The target is a Cyanovirin-N domain-containing protein from Purpureocillium.

Target sequence: MLPVTLTPTAMLGLFAAAAAQLTSQCQFVRFSPGFDPNDPISYTARCARVPGEPAEVCSELRLEHCFTNNDGSLGAAIDDNAERFTSSCPSCNVDSSGTIMFCICERLSKSYVYTSIRLGDFITVHDGLLACTTTVARQISECPVSWIGGPPRRRHFVG

Starting nanobody, numbered sequentially along the chain: QVQLVESVGGLVQPGDSLRLSCAASGPGVRIYGMAWFRQVPGKEREFVSHIMRDGKTFYADSVEGRFTISRDSAKRTVYLQMNTLAPEDTAAYYCAAFYSYYSSGGEEYYPISWGQGTLVTVSS

The predicted pose of the binder on its target:
Amino acid sequence: MLPVTLTPTAMLGLFAAAAAQLTSQCQFVRFSPGFDPNDPISYTARCARVPGEPAEVCSELRLEHCFTNNDGSLGAAIDDNAERFTSSCPSCNVDSSGTIMFCICERLSKSYVYTSIRLGDFITVHDGLLACTTTVARQISECPVSWIGGPPRRRHFVG
Amino acid sequence: QVQLVESVGGLVQPGDSLRLSCAASGPGVRIYGMAWFRQVPGKEREFVSHIMRDGKTFYADSVEGRFTISRDSAKRTVYLQMNTLAPEDTAAYYCAAFYSYYSSGGEEYYPISWGQGTLVTVSS
């Protein structure tokens, strides 16, 4: 009878598999920080419908219900009953590859901290559509041009 | 691309004041926020202060009341006025820019851009 292998290493392997889905199936297209009420905080990517196949879907995932701010630490929302993290994290951005989201978030003490979350740990891909636990992305027929598909980036200078 | 030019830091005594500046430049760049972070070697980069395009400001608890962030939006320059400096304020201070470009398809946002950092030393 084989022992159960619920070691910390096994848990780390599960995170790597989740991160591989977003980064292995998708090309990051656009992040909106949500400063315009008509352009809420969102993540857009072109993702293969099936891993390794050429057919792609462009979808936009609204992020306001995907995450929570737990005393200055970003985490996954379990359901959409939680207060939106954007009410206490007024300024977010992503790294150059669109894999890590950074935010300035309010703690319970009312001070602010710089915090981050690895998006691929929580965003999944289903038939080319992005999703998190609470939200499924909408398909976009004309994928927007972005800095990934637009102006060049200097990857070796990302801090 | 956004270029960030930070002022020179300094060596000061406890209780002194120092003002840092950071100028962001780039053709067609729209700055929607600028921030200051700091880092002691071997430690994580720590948030200090942030100013958004609409003028709203945010401060880390450790600096609120002592530090003031301000901006000259016409020159795309952010300032950090650091008063009542203490040895625990010793760090490399980094300017950061939150920027976008306006294209035919709307506003396009770019990842955070960092300055090279400037050292502030407060003698113990």

All structures and binding effects here are computed, and it would take experiments to confirm them.

## Position 111

The first mutant changed P to K at position 111 in the binder's CDR3, where proline rested against target V94, D95, S96 and W147. The modelled interaction got weaker, and the starting design remained the reference. No reliable pose emerged, so any explanation is tentative, but this version of the loop may have depended on proline's rigidity.

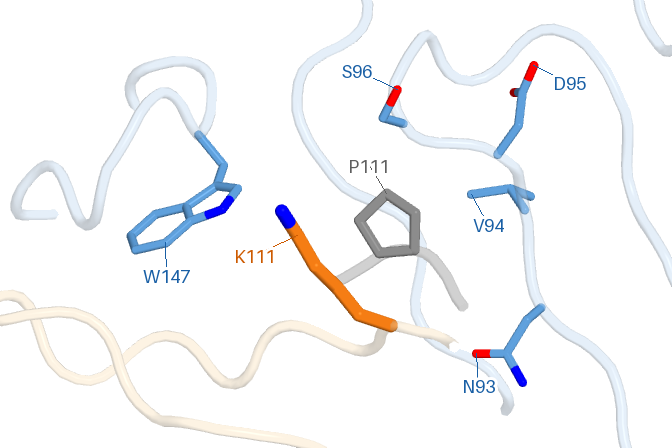
P to K at position 111 near target V94, D95, S96 and W147, with the old side chain gray, the new one orange and target residues blue. Only one of the repeated predictions is pictured each time, with dashes for its possible hydrogen bonds; a bond that most other predictions lack is treated as absent in the text.

## Position 112

Next came I to Y at position 112, a CDR3 residue that only grazed target N93 and V94. The modelled interaction was about as strong as before, and the reference stayed. Tyrosine reached target Y114 in a shifted pose, apparently without net benefit.

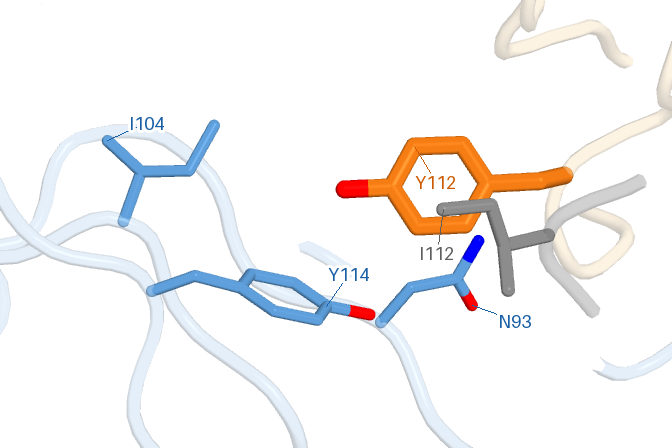
I to Y at position 112, with target N93, I104 and Y114.

## Positions 109 and 110

This mutant paired Y to L at position 109 with Y to G at position 110. Binder Y109 had touched target P33 and made a backbone hydrogen bond to W147, while Y110 lay against target W147 and P151 and made one to N93.

The modelled interaction became much weaker, and both replacements were dropped. There was no dependable pose. Losing two rings and adding a flexible glycine may have unsettled CDR3, though the effects could not be separated.

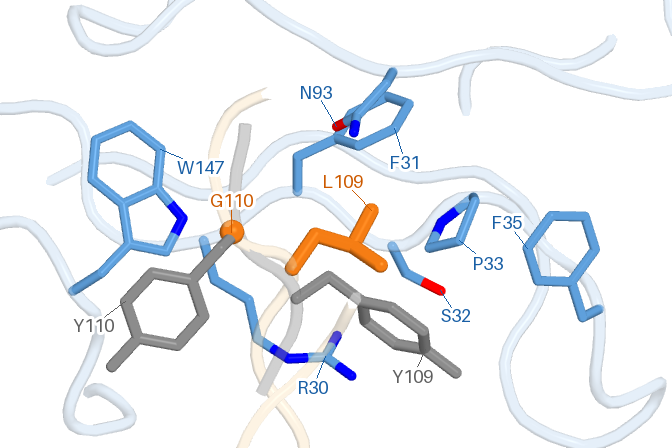
Y to L at position 109 and Y to G at position 110, overlaid on the reference pose near target P33, N93 and W147.

## Position 108

The CDR3 glutamate replaced here, E to P at position 108, had only brushed target W147. The modelled interaction got stronger, making this mutant the reference.

The pose shifted, and P108 formed a backbone hydrogen bond to target R30. Binder E107 gained contact with target P144, while binder Y109 left P33 to lie against R30 and hydrogen-bond to the V145 backbone. Binder Y110 and P111 lost target W147 and D95, respectively. Proline restricts the backbone and probably favored this new arrangement.

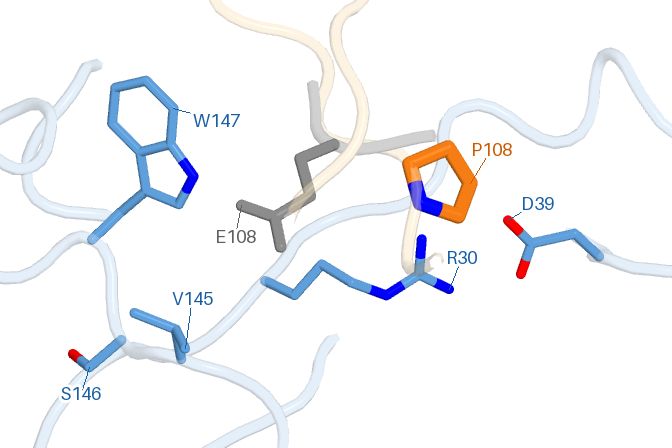
E to P at position 108, with target R30, D39 and W147.

## Position 110

Binder Y110 now sat against target S32 and P33, keeping its backbone hydrogen bond to N93. With Y to R at position 110, the modelled interaction got far weaker, so tyrosine stayed. No convincing pose was found. A flexible, charged chain was probably a poor substitute for a flat ring beside the target's proline.

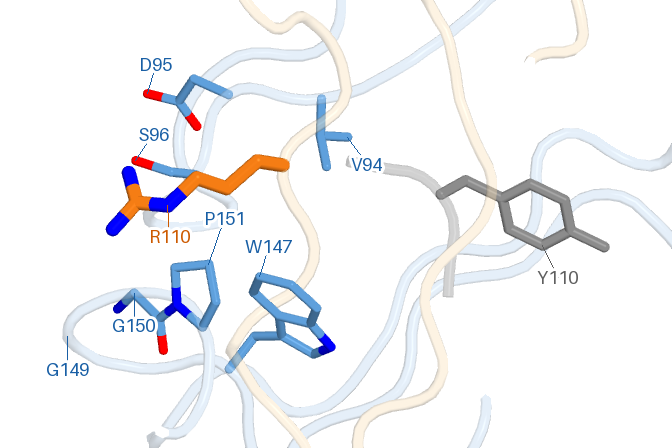
Y to R at position 110, overlaid on the reference pose near target D95, W147 and P151.

## Positions 58 and 110

Y to R at position 110 was then combined with F to Y at position 58. Binder F58, in CDR2, touched target P90 and Y112, and Y110 had the contacts just described. This pair weakened the modelled interaction and was discarded.

Y58 kept both partners, but R110 found no lasting contact. The pose moved, and binder positions 107 to 109 lost contacts with target P144 and R30, despite gains elsewhere. Given its result alone, arginine was the likelier cause.

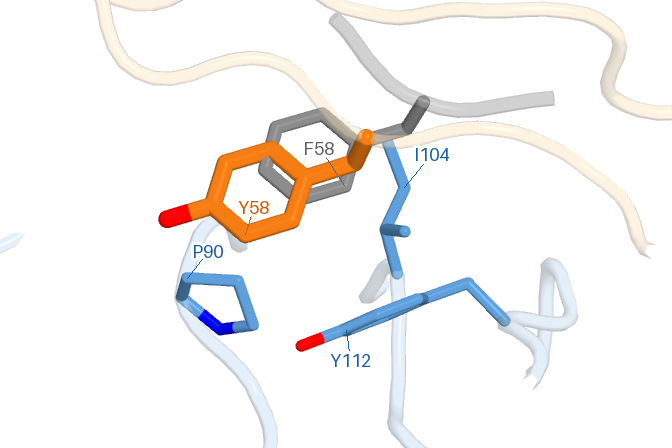
F to Y at position 58, with target P90, I104 and Y112.

## The hydroxyl at position 110

Y to F at position 110 removed just the hydroxyl from the binder ring lying on target S32 and P33. The modelled interaction weakened sharply, and the reference was retained. Phenylalanine kept that packing and the backbone hydrogen bond to target N93, so the contacts did not explain the loss. The hydroxyl seemed to matter in its own right.

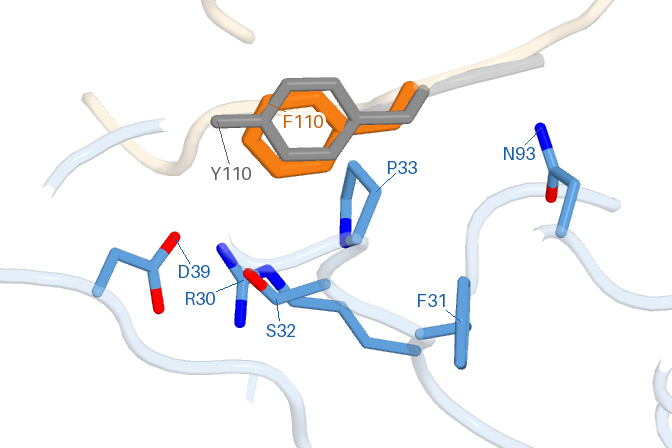
Y to F at position 110, with target S32, P33, D39 and N93.

## Position 101

In CDR3, Y to W at position 101 enlarged a ring that touched target W147. The modelled interaction hardly changed, and the replacement was not kept. Tryptophan met the same partner, suggesting that its extra surface had little to do.

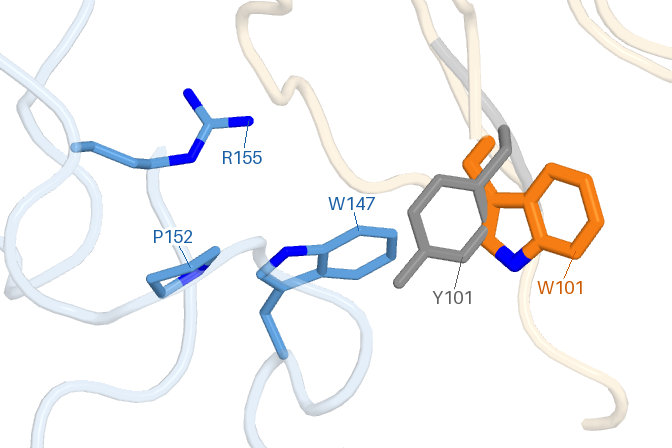
Y to W at position 101, with target W147, P152 and R155.

## Positions 59 and 103

This mutant carried Y to F at position 59 in CDR2 and S to L at position 103 in CDR3. The tyrosine had skimmed target Y112, and the serine had no consistent partner. Together they strengthened the modelled interaction and entered the reference.

F59 still only skimmed Y112, whereas L103 reached target P152. Binder Y101 gained target P151, and binder E107 met R30 but also approached the like-charged D39. Added nonpolar contact may have helped, though neither replacement was tested alone.

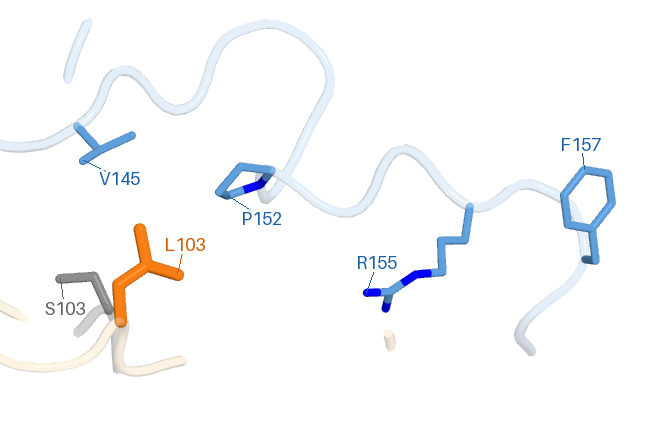
S to L at position 103, with target V145, P152 and R155.

## Position 98

Binder F98, early in CDR3, made only glancing contact with target N93. After F to W at position 98, the modelled interaction was stronger, and the mutant became the reference.

W98 packed against target F35, S91 and I104 and hydrogen-bonded to the C92 backbone. Tryptophan offers a larger ring system and an NH donor, which phenylalanine lacks. These apparently outweighed the contacts lost by binder Y101, L103 and Y110.

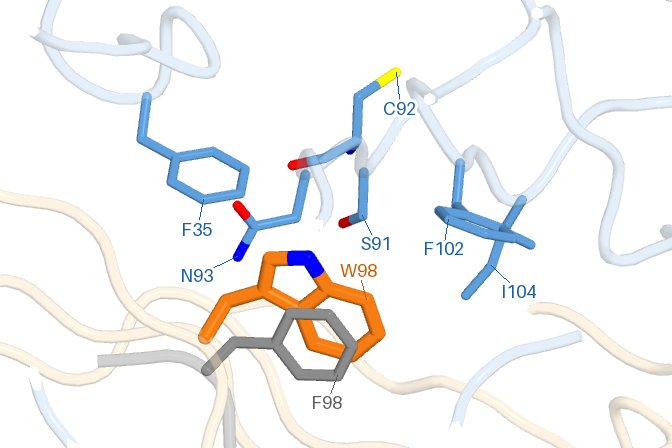
F to W at position 98, with target F35, S91, C92 and I104.

## Positions 52 and 59

Two CDR2 replacements followed, M to I at position 52 and F to Q at position 59. M52 touched target F35 and P90, and F59 by now shared a backbone hydrogen bond with target Y112. The modelled interaction stayed about level, and neither was adopted.

I52 only grazed target S91, while binder L103 regained target P152. Q59 preserved the hydrogen bond, as one might expect for a link between backbones.

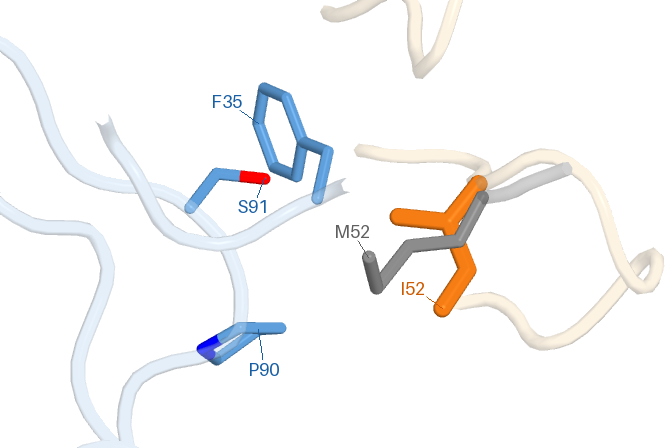
M to I at position 52, with target F35, P90 and S91.

## Positions 98 and 109

Here W to S at position 98 accompanied Y to F at position 109. W98 held its contacts with target F35, S91, C92 and I104, while Y109 lay on target R30 and W147 and hydrogen-bonded to the V145 backbone. A much weaker modelled interaction left the reference in place.

S98 kept F35 and hydrogen-bonded to target N93, but lost the other partners. F109 touched target V145 and S146 without a hydrogen bond. Either change could have contributed, although serine gave up far more packing surface.

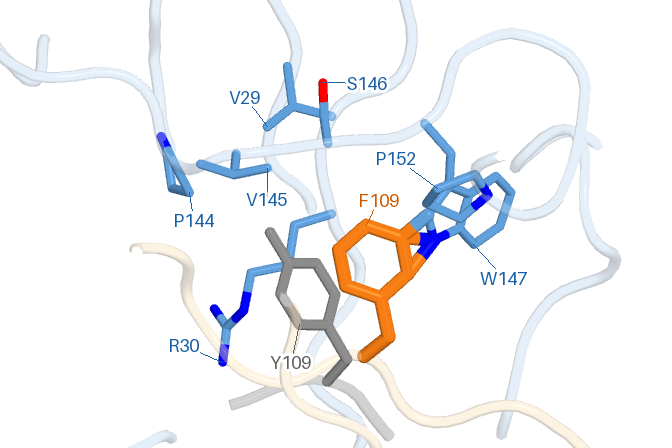
Y to F at position 109, with target R30, V145, S146 and W147.

## Positions 107 and 111

The next mutant joined E to L at position 107 with P to K at position 111. Binder E107 touched target P144 and sat near D39, and binder P111 touched target W147. The modelled interaction grew stronger, and both went into the reference.

L107 packed against target R30 and P144, and K111 kept W147. Binder F47 and Y110 gained target V113 and F35, respectively. Removing the repulsion between two acids plausibly helped, but the credit belonged to the pair. Lysine had been unfavorable in the starting design, so its effect probably depended on the surrounding loop.

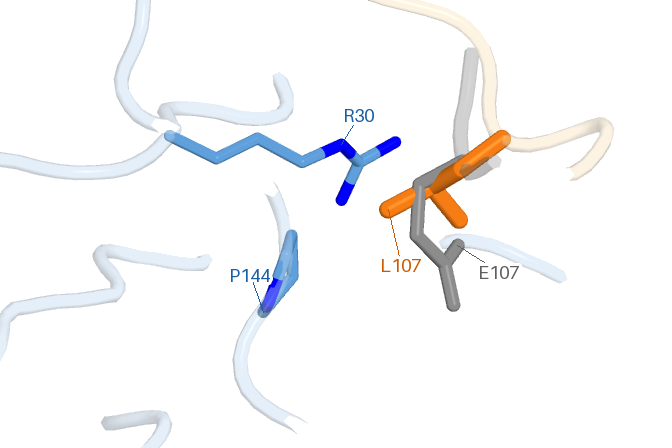
E to L at position 107, with target R30 and P144.

## Another look at position 108

P to Y at position 108 replaced the proline whose backbone hydrogen-bonded to target R30. The modelled interaction got weaker, so proline stayed. Tyrosine kept that bond, and binder K111 gained one to the target G149 backbone, but binder W98 lost its bond to C92. As with the earlier glutamate, the loop may have lacked proline's constraint.

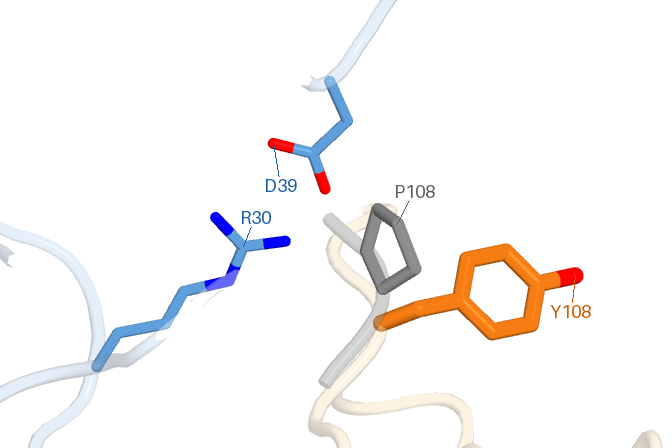
P to Y at position 108, with target R30 and D39.

## Another look at position 98

W to F at position 98 restored the original residue where tryptophan contacted target F35, S91, C92 and I104. The modelled interaction got much weaker, and W98 was retained.

Phenylalanine merely brushed target S91 and N93. In the shifted pose, binder Y32 hydrogen-bonded to N93, but binder F47, H50 and M52 each lost a packing contact. Tryptophan seemed to seat the wider interface too.

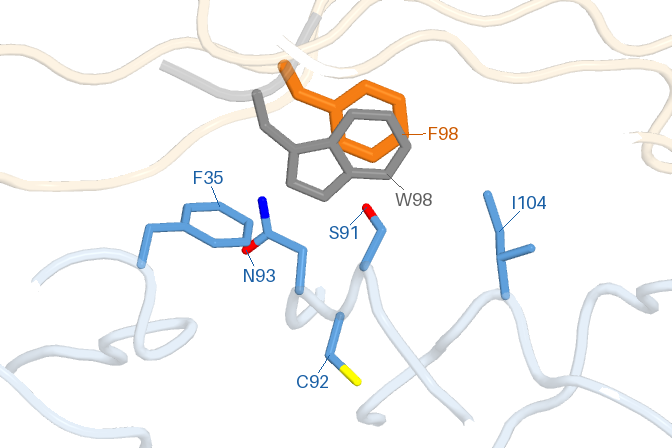
W to F at position 98, with target F35, S91, C92 and I104.

## Positions 109 and 112

This mutant combined Y to I at position 109 and I to L at position 112. Binder Y109 touched target R30, V145 and W147 and hydrogen-bonded to the V145 backbone, while I112 touched target N93. The modelled interaction was essentially unchanged, and the reference stood.

L112 kept N93, but I109 had no persistent contact. Despite its many partners, Y109 appeared dispensable in this combination.

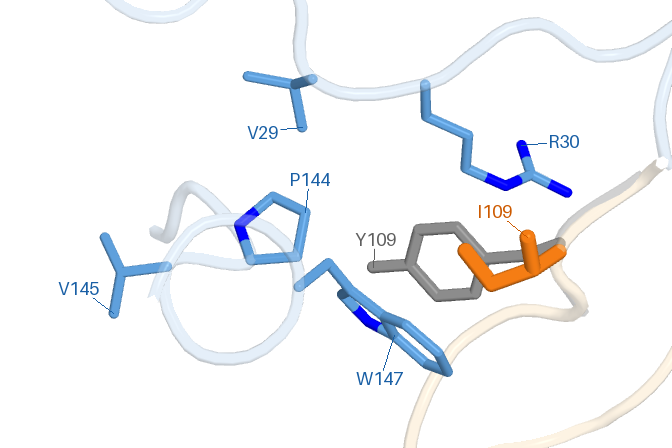
Y to I at position 109, with target R30, V145 and W147.

## Position 50

In CDR2, H to N at position 50 replaced a histidine that hydrogen-bonded to target S91 and packed against both S91 and I104. The modelled interaction became far weaker, and histidine stayed.

Asparagine kept only I104. Binder F47 and M52 lost target V113 and P90, respectively, and binder W98 lost its bond to C92. The shorter amide probably could not match the ring's combination of reach and packing.

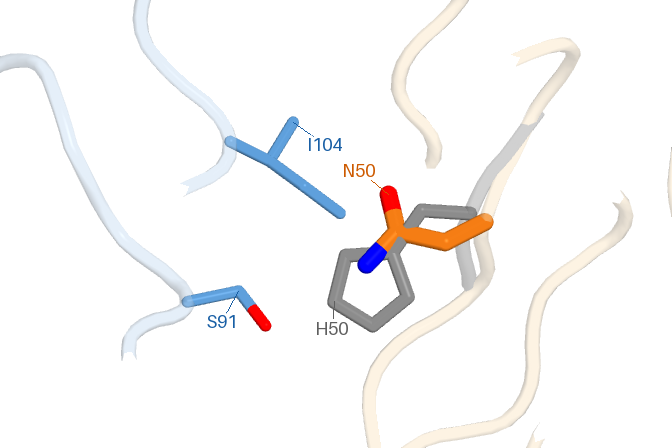
H to N at position 50, with target S91 and I104.

## What this target wants

The best design was the mutant that introduced L107 and K111, on top of F59, W98, L103 and P108. Its modelled interaction was far stronger than the starting design's, with a confidently predicted interface.

Final sequence: QVQLVESVGGLVQPGDSLRLSCAASGPGVRIYGMAWFRQVPGKEREFVSHIMRDGKTFFADSVEGRFTISRDSAKRTVYLQMNTLAPEDTAAYYCAAWYSYYLSGGLPYYKISWGQGTLVTVSS

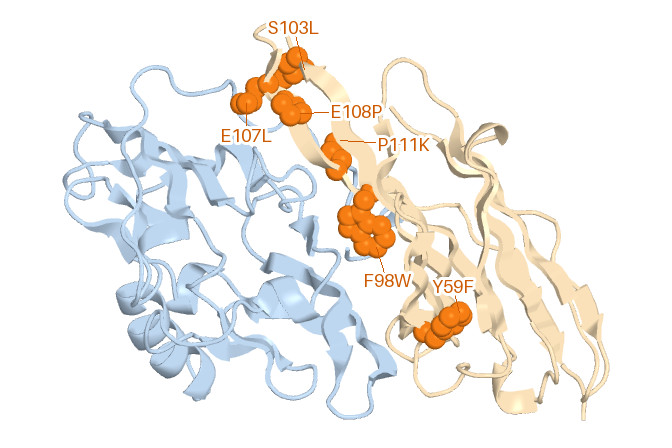
The final complex, with the target pale blue, the binder pale orange and side chains that differ from the start as orange spheres.

The predictions favored rings that both packed and hydrogen-bonded: binder H50 at target S91, W98 against F35, S91, I104 and the C92 backbone, and Y110 over S32, P33 and F35. In the final model Y110 also hydrogen-bonded to target D39, a possible role for its hydroxyl. Binder F37, F47 and F58 supplied aromatic packing around target Y112 and Y114, though their removal was never tested.

Within CDR3, the predictions favored a rigid proline at 108 and, together with K111, a nonpolar leucine at 107 near target R30 and P144. Binder positions 52, 59, 101, 109 and 112 tolerated some replacements, often tested in pairs. They argued against shrinking H50 or W98, replacing Y110 even with phenylalanine, and, more tentatively, placing an acid beside target D39.